# Side-chain variants of a minibinder against PxpB

The starting design was a helical, 82-residue minibinder modelled against the bacterial 5-oxoprolinase subunit PxpB. All structures, and all gains, losses and unchanged outcomes, were computed rather than measured.

Target sequence: MGQAGFPRFLWAGDACVVVEFGDHIDLDINARVRLEARKLEEAAPSWLVETVPTYRSLAVYIDPWSASRKEAMEGVQKICEGTGTIVAREAERVDLPVFYGEEYGPDMERVCSHTGLSPEKVVHLHSAPEYHVYMIGFSPGFPYLGGMDPALDTPRLGNPRTVIPAGSVGIAGMQTGVYPSETPGGWNIIGRTPLKLFDPERRQPFLLGPGMTIRFVPVDRATFLQMSEKDGGPAR

Starting design: SRRERWRRSLKRIQKKLEAAKTLDDLREVREELKEFVRAVFIHQPMQREEELWILDNMNMDNFDEAYAVLRGIIRYLLLYLR

Computed backbone of the complex, before any changes:
């Protein structure tokens, strides 16, 4: 639901204009974010460096050597307040195979203990919905997803794990996601996908993008290992 | 470009980490990395909060563990800024 008083245009630091399109997470608001990003990219004004879509806002990076703050703000406002329509399209869907639990989901027991759910119920509730990709974070290809069942809500670990393998599927608070690269982190790891979310050598480096829909598909160990060999080389 | 300046700043932090010999050296690296994260993620508050949480909650009583966390964060940020 849109609100009166939107869009709002805010400076963030010296070189970014943030355009807010609403005050809550909503599919139509998120679609507006993607539309306005496309409009800015197509207009390609000289001062535009980059757009970064988020849940309900768009970060517009400005080259301060190409335009004054006034010129940049007016330019962003003109493009974003201009005519345009939200066009409903079928979302591209990605089925993401996941082996849940055991050595690939070291925090499954913690999630079960916190939620009061069995491991089978955690897998069912986690894999049942279709998830909307609202934005891709700074970590290459890390999807920020909407749609996780509130029954799965589990706070972060007490301290970060020093190494989380690429492909690890996690829960932190009301959020779920997939680690695209090896990194430290505090999310509860419940499984792993054999697919590479980010591969800089691939023609399309990112598997996922904003506006896509994900479904997590539980697979057994044999299938996981077979897919790991096909997609990422020999599994051990 | 801003991406290039960020990459240079991060590589300078990486060099400081590689030269670190004491926990105090690692604390200095951590604080510089926190400042970097605040600046880079100014428009991505969820990512900023996640990275700062890791930096604020890492174990600073064990050199090898602290080194591994700092190295891991720097390494994956450099992948983004390639």
């Amino acid at each position: 639901m849109g609100q009166a008083g939107f869009p709002r245009f805010l400076w963030a630091g010296d070189a970014c204009v943030v355009v807010e399109f609403g005050d809550h997470i909503d599919l139509d608001i998120n679609a507006r974010v993607r539309l306005e990003a496309r409009k800015l990219e197509e207009a390609a004004p000289s001062w535009l460096v980059e757009t970064v879509p988020t849940y309900r806002s768009l970060a517009v990076y400005i080259d301060p050597w190409s335009a004054s703050r006034k010129e940049a703000m007016e330019g962003v406002q003109k493009i974003c307040e201009g005519t345009g329509t939200i066009v409903a399209r079928e979302a591209e869907r990605v089925d993401l195979p996941v082996f849940y639990g055991e050595e690939y989901g070291p925090d499954m027991e913690r999630v079960c203990s916190h939620t009061g759910l069995s491991p089978e119920k955690v897998v069912h509730l986690h894999s049942a919905p279709e998830y909307h990709v609202y934005m891709i974070g700074f970590s290459p290809g890390f999807p920020y997803l909407g749609g996780m069942d509130p029954a799965l809500d589990t706070p972060r670990l007490g301290n970060p794990r020093t190494v989380i393998p690429a492909g690890s599927v996690g829960i932190a608070g009301m959020q779920t996601g997939v680690y695209p690269s090896e990194t430290p982190g505090g999310w509860n790891i419940i499984g792993r996908t054999p697919l590479k979310l980010f591969d800089p050598e691939r023609r399309q480096p990112f598997l996922l993008g904003p506006g896509m829909t994900i479904r997590f598909v539980p697979v057994d160990r044999a299938t996981f290992l077979q897919m790991s060999e096909k997609d990422g080389g020999p599994a051990r | 470009s801003r991406r290039e300046r960020w990459r240079r700043s991060l590589k300078r932090i990486q060099k400081k980490l590689e030269a670190a010999k004491t926990l105090d050296d690692l604390r200095e690296v951590r604080e510089e990395l926190k400042e970097f994260v605040r600046a880079v993620f100014i428009h991505q508050p969820m990512q900023r909060e996640e990275e700062l949480w890791i930096l604020d909650n890492m174990n600073m009583d064990n050199f090898d563990e602290a080194y591994a966390v700092l190295r891991g964060i720097i390494r994956y940020l450099l992948l983004y800024l390639r």

The binder's third helix lay against the target loops spanning Arg156–Pro160 and Pro184–Trp187. The preceding binder loop reached the strands carrying target Ala59 and Tyr61, while the fourth helix ran from target Thr162 to Phe138. Each variant was made from, and compared with, the best design so far, called the template.

## Arg2→Leu/Glu65→Asp

Binder Arg2, in the first helix, rested on target Tyr61, and Glu65, in the fourth, on target Thr162. The variant had lower predicted affinity and no reliable pose. Either shorter side chain may have lost reach.

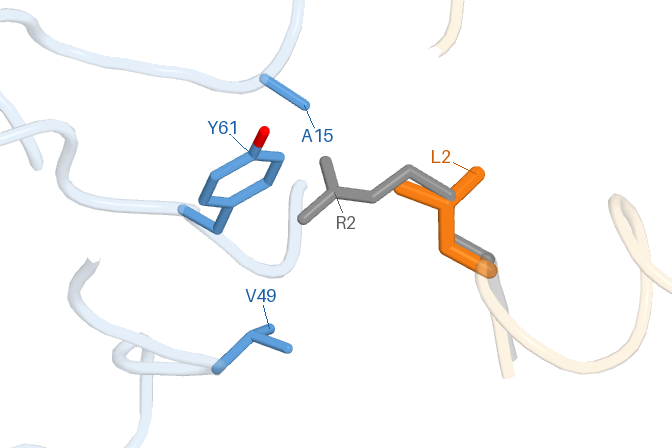
Arg2→Leu overlaid on the template's pose, with the old side chain gray, the new one orange, and target Ala15, Val49 and Tyr61 blue. In every panel, a dashed line is a polar contact in that particular model; a bond that most other predictions lack is treated as absent in the text.

## Trp53→His

Trp53, in the binder's third helix, lay across target Arg156–Pro160 and Gly186. With histidine, predicted affinity was far lower and the binder could not be placed confidently. The smaller, more polar ring probably could not cover this loop as the indole had.

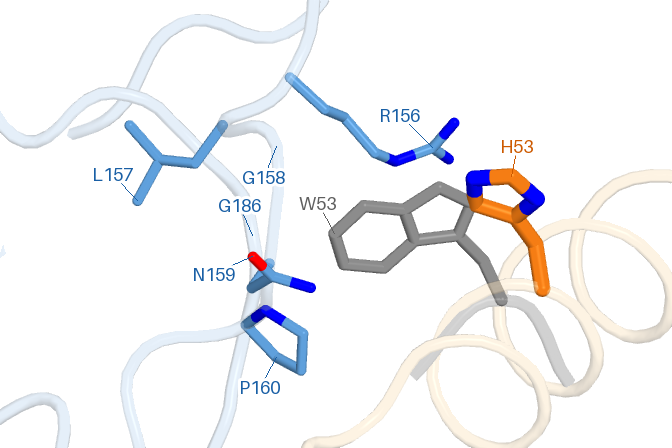
Trp53→His overlaid on the template's pose beside target Arg156–Pro160 and Gly186.

## Gln47→Ile/Glu50→Met

On the same helix, Gln47 touched target Phe138, while Glu50 formed a salt bridge with target Arg156 and a hydrogen bond to Trp187. Predicted affinity came out far lower, without a dependable pose. Methionine cannot reproduce the carboxylate's interactions, a plausible cause, although Ile47 may have contributed.

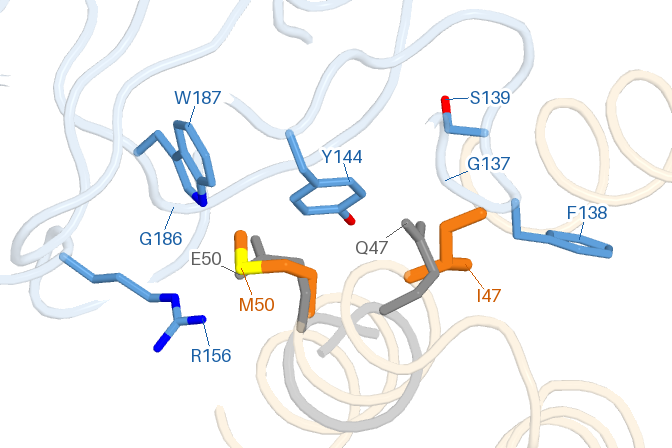
Gln47→Ile/Glu50→Met superposed on the template's pose near target Phe138, Tyr144, Arg156 and Trp187.

## Met46→Ile

Met46, early in the binder's third helix, sat against target Tyr55, Tyr144 and Gln175. Isoleucine gave higher predicted affinity and entered the template. It kept those partners, while binder His43 gained a hydrogen bond to target Tyr61 and left Ala12. The branched side chain may have subtly reseated the neighbouring loop.

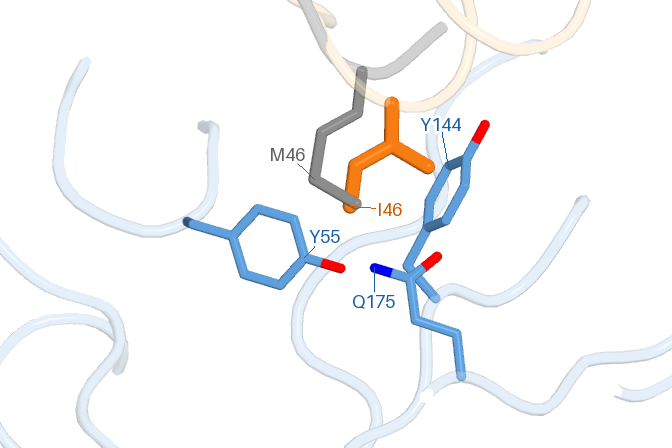
Met46→Ile among target Tyr55, Tyr144 and Gln175.

## Ile46→Pro/Trp53→Glu

Binder Ile46 contacted target Tyr55, Tyr144 and Gln175, and Trp53 covered the target's Arg156–Pro160 loop. Replacing both left predicted affinity far lower and the pose unresolved. Glutamate likely removed aromatic packing, and proline may have disturbed the helix.

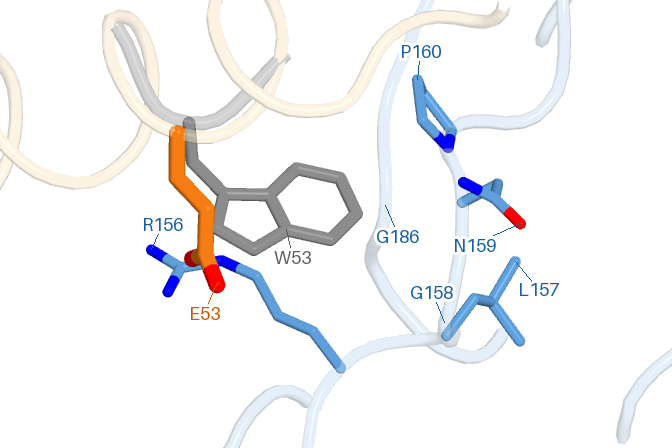
Trp53→Glu overlaid on the template's pose along target Arg156–Pro160.

## Glu49→Lys/Arg82→Glu

Glu49, in the binder's third helix, had no consistent partner, and terminal Arg82 only grazed target Phe198 and Pro200. Predicted affinity was far lower, and no convincing complex emerged. The contacts did not explain this, though the two charge reversals may have altered longer-range electrostatics.

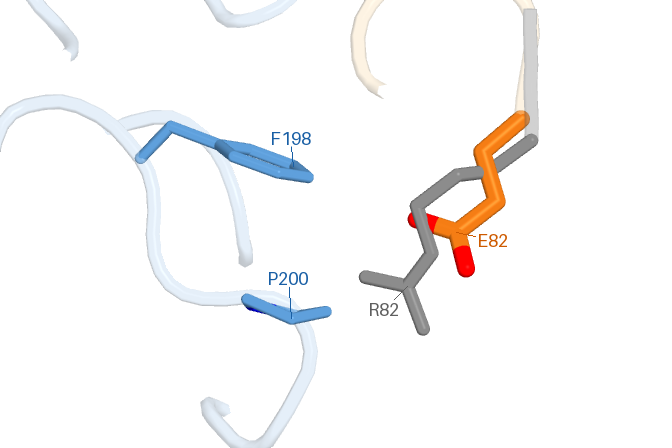
Arg82→Glu superposed on the template's pose near target Phe198 and Pro200.

## Trp53→Phe/Tyr80→Val

Binder Trp53 spanned the target's Arg156–Pro160 loop, and Tyr80, in the fourth helix, leaned on target Phe138. The pair yielded far lower predicted affinity and an uncertain placement. Both replacements offered less packing surface, and either could have been responsible.

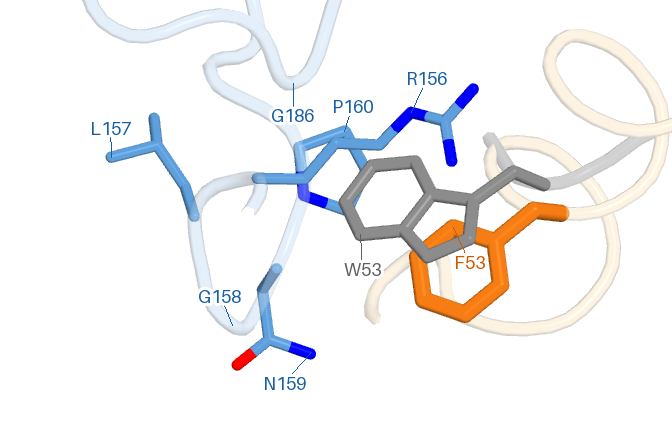
Trp53→Phe overlaid on the template's pose against target Arg156–Pro160 and Gly186.

## His43→Ile/Val69→Ser

Binder loop residue His43 touched target Ala59 and hydrogen-bonded to Tyr61; fourth-helix Val69 met target Thr162 and Pro184. Predicted affinity was lower. Ile43 reached target Val18, Val52 and Ala59 but not Tyr61, and Ser69 scarcely met valine's former partners. Hydrogen bonds to target Tyr144 and Asn159 also disappeared, and these losses probably outweighed the new packing.

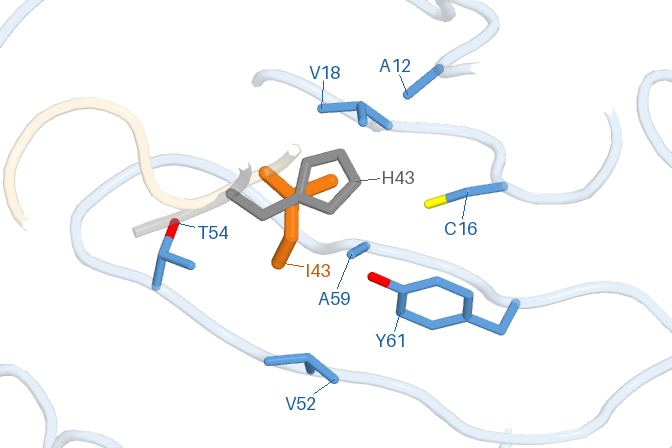
His43→Ile beside target Val18, Val52, Ala59 and Tyr61.

## His43→Phe/Leu79→Ser

Binder His43, beside target Ala59 and Tyr61, was next mutated with Leu79, a fourth-helix residue resting on target Pro140. Predicted affinity was higher, and both mutations were carried forward. Phe43 contacted target Ala12, Cys16, Val18, Ala59 and Tyr61. Ser79 only brushed target Pro140, which binder Tyr80 now reached. The phenyl ring seemed well suited to the largely nonpolar strand surface.

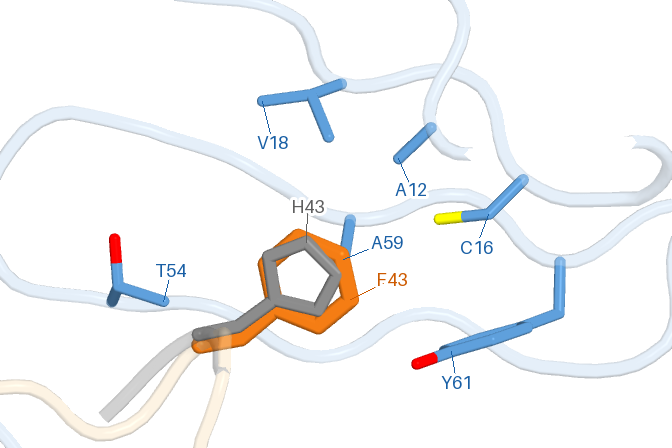
His43→Phe against target Ala12, Cys16, Val18, Ala59 and Tyr61.

## Ile46→Met/Glu50→Lys

Binder Ile46 lay against target Tyr55 and Tyr144, while Glu50 bonded to target Arg156, Trp187 and the Gly186 backbone. This variant showed far lower predicted affinity and no trustworthy pose. Lysine would replace a salt bridge with repulsion, the likelier cause, although the mutations were not separated here.

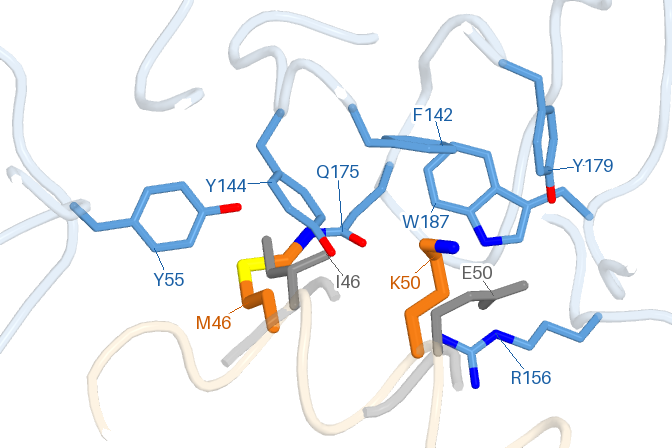
Ile46→Met/Glu50→Lys near target Tyr55, Tyr144, Arg156 and Trp187.

## Met58→Trp/Tyr80→Asp

Met58, in a binder loop, skimmed target Pro160, and Tyr80 covered target Phe138, Ser139 and Pro140. Far lower predicted affinity followed, with the binding mode undefined. A carboxylate probably suited that mostly nonpolar patch poorly, though the bulky tryptophan may also have interfered.

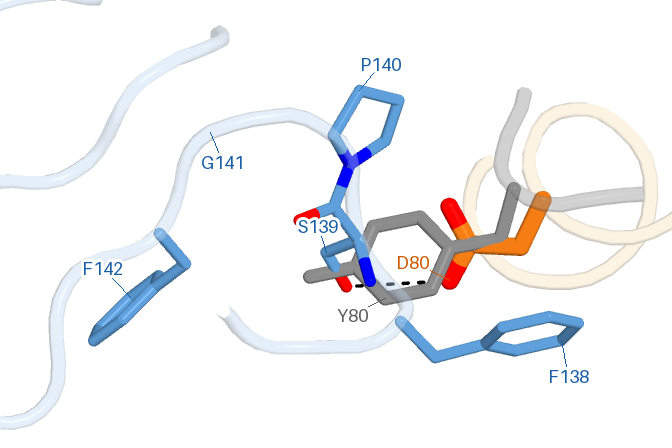
Tyr80→Asp beside target Phe138–Phe142.

## Tyr76→Lys/Arg82→Leu

Tyr76, in the binder's fourth helix, contacted target Ser181 and Thr183; binder Arg82 had no stable partner. Predicted affinity was essentially unchanged, so the template was retained. Lys76 touched and hydrogen-bonded to target Thr183, and Leu82 met target Pro200, perhaps offsetting the lost ring.

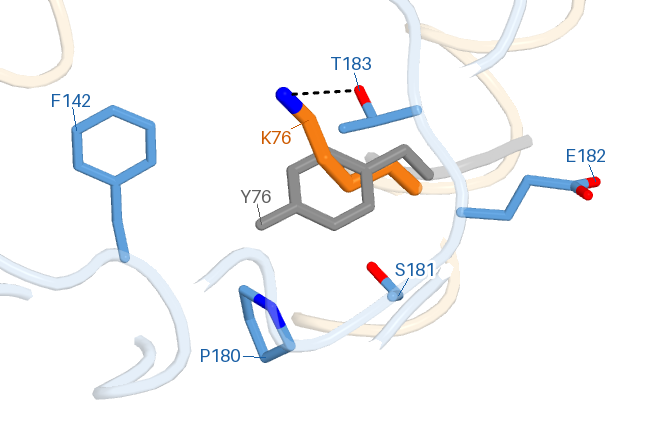
Tyr76→Lys near target Ser181 and Thr183.

## Phe43→His

Binder Phe43, seated on target Ala12, Cys16, Val18, Ala59 and Tyr61, was returned to histidine. This alone made predicted affinity far lower and the pose unreliable. The result pointed to phenylalanine's nonpolar packing, rather than Ser79, as the source of the earlier gain.

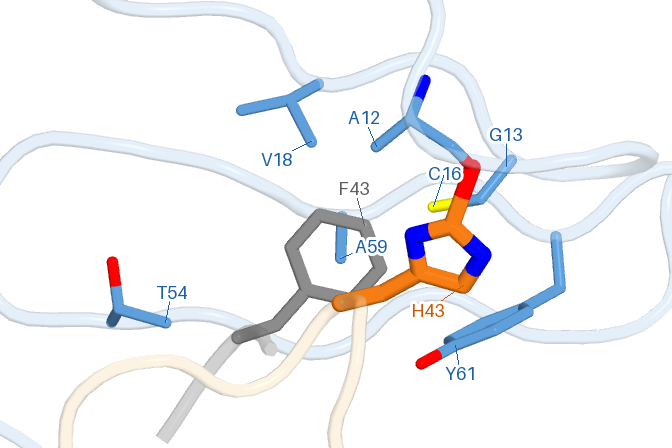
Phe43→His among target Ala12, Cys16, Val18, Ala59 and Tyr61.

## Phe41→Leu/Glu50→Lys

Binder loop residue Phe41 touched target Phe138, and Glu50 engaged target Arg156, Gly186 and Trp187. Predicted affinity was far lower, with no secure placement. Every variant lacking binder Glu50 fared similarly, suggesting a need for its carboxylate, but each carried a second mutation.

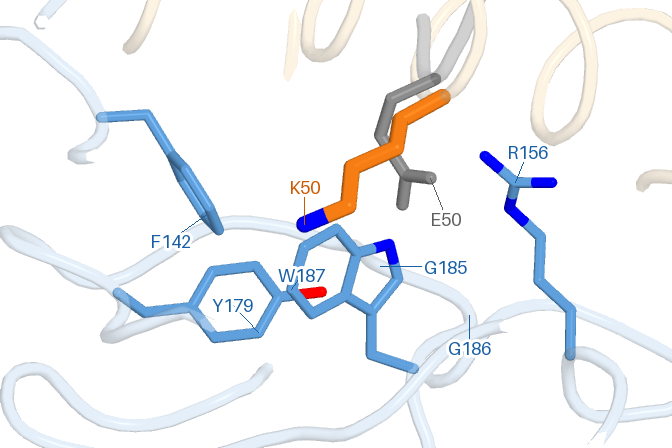
Glu50→Lys superposed on the template's pose near target Arg156, Gly186 and Trp187.

## Ile46→Met/Tyr80→Met

Binder Ile46 adjoined target Tyr55 and Tyr144, and Tyr80 lay over target Phe138–Pro140. With higher predicted affinity, this variant became the template. Met46 kept both tyrosines, and Met80 kept target Phe138 and Pro140. Because isoleucine had earlier been preferred at position 46, a better fit of flexible Met80 was plausible, but the contacts did not explain the gain.

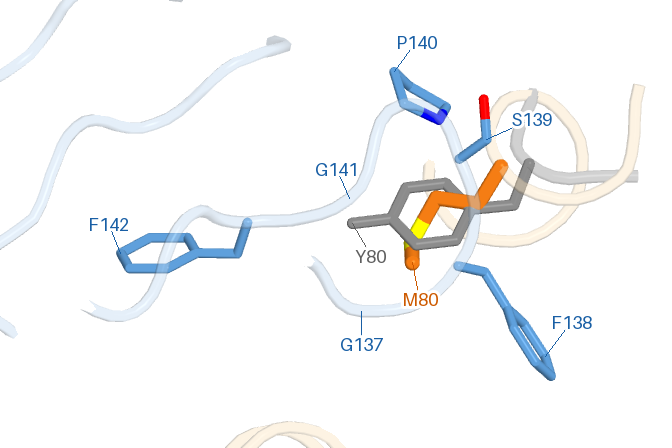
Tyr80→Met beside target Phe138, Ser139 and Pro140.

## Phe36→Trp/Ile54→Lys

Phe36, in the binder's second helix, made no lasting target contact, whereas third-helix Ile54 touched target Pro160, Pro184 and Gly185. Predicted affinity was higher, and both mutations were kept. Trp36 reached target Phe138, while Lys54 lay along target Pro184 and hydrogen-bonded to its backbone and to Thr183. Either the larger ring or the new polar bonds could have supplied the gain.

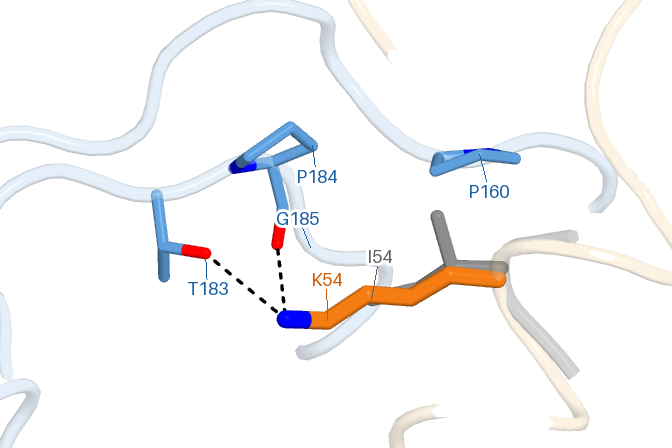
Ile54→Lys near target Pro160, Thr183, Pro184 and Gly185.

## The resulting design and the target's preferences

The best design carried Phe36→Trp/His43→Phe/Ile54→Lys/Leu79→Ser/Tyr80→Met, with position 46 back at methionine. Its predicted affinity was far higher than that of the start, and its interface was modelled confidently.

Final design: SRRERWRRSLKRIQKKLEAAKTLDDLREVREELKEWVRAVFIFQPMQREEELWKLDNMNMDNFDEAYAVLRGIIRYLLSMLR

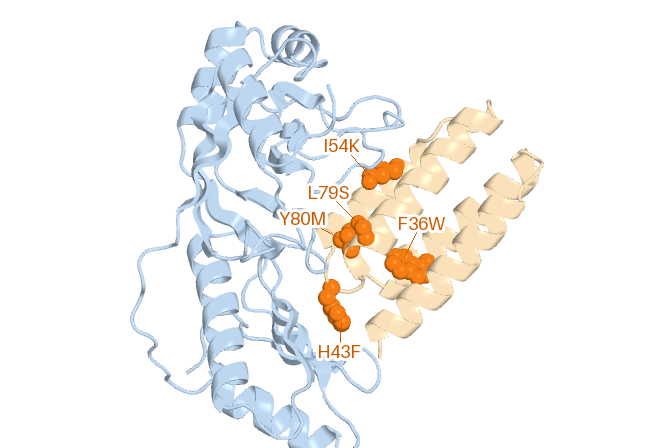
The final complex, with the target pale blue, the binder pale orange and side chains differing from the start as orange spheres.

The predictions favored three anchors on the binder: phenylalanine at 43 on the target's nonpolar strands, tryptophan at 53 across its Arg156–Pro160 loop, and glutamate at 50 paired with its Arg156 and Trp187. Single mutations supported the first two, while the third rested on paired changes.

Around target Phe138, the favored design gathered hydrophobic side chains, including binder Trp36, Phe41 and Met80. Binder position 46 accepted methionine or isoleucine against the target tyrosines, and Lys54 offered a long hydrogen-bond donor to target Thr183 and Pro184. Binder positions 76 and 79 appeared more tolerant.

The predictions argued against histidine at 43 or 53. Less certainly, because the mutations came in pairs, they disfavored other small replacements for Trp53, a neutral or positive residue at 50, valine or aspartate at 80, proline at 46, and joint charge reversal at 49 and 82.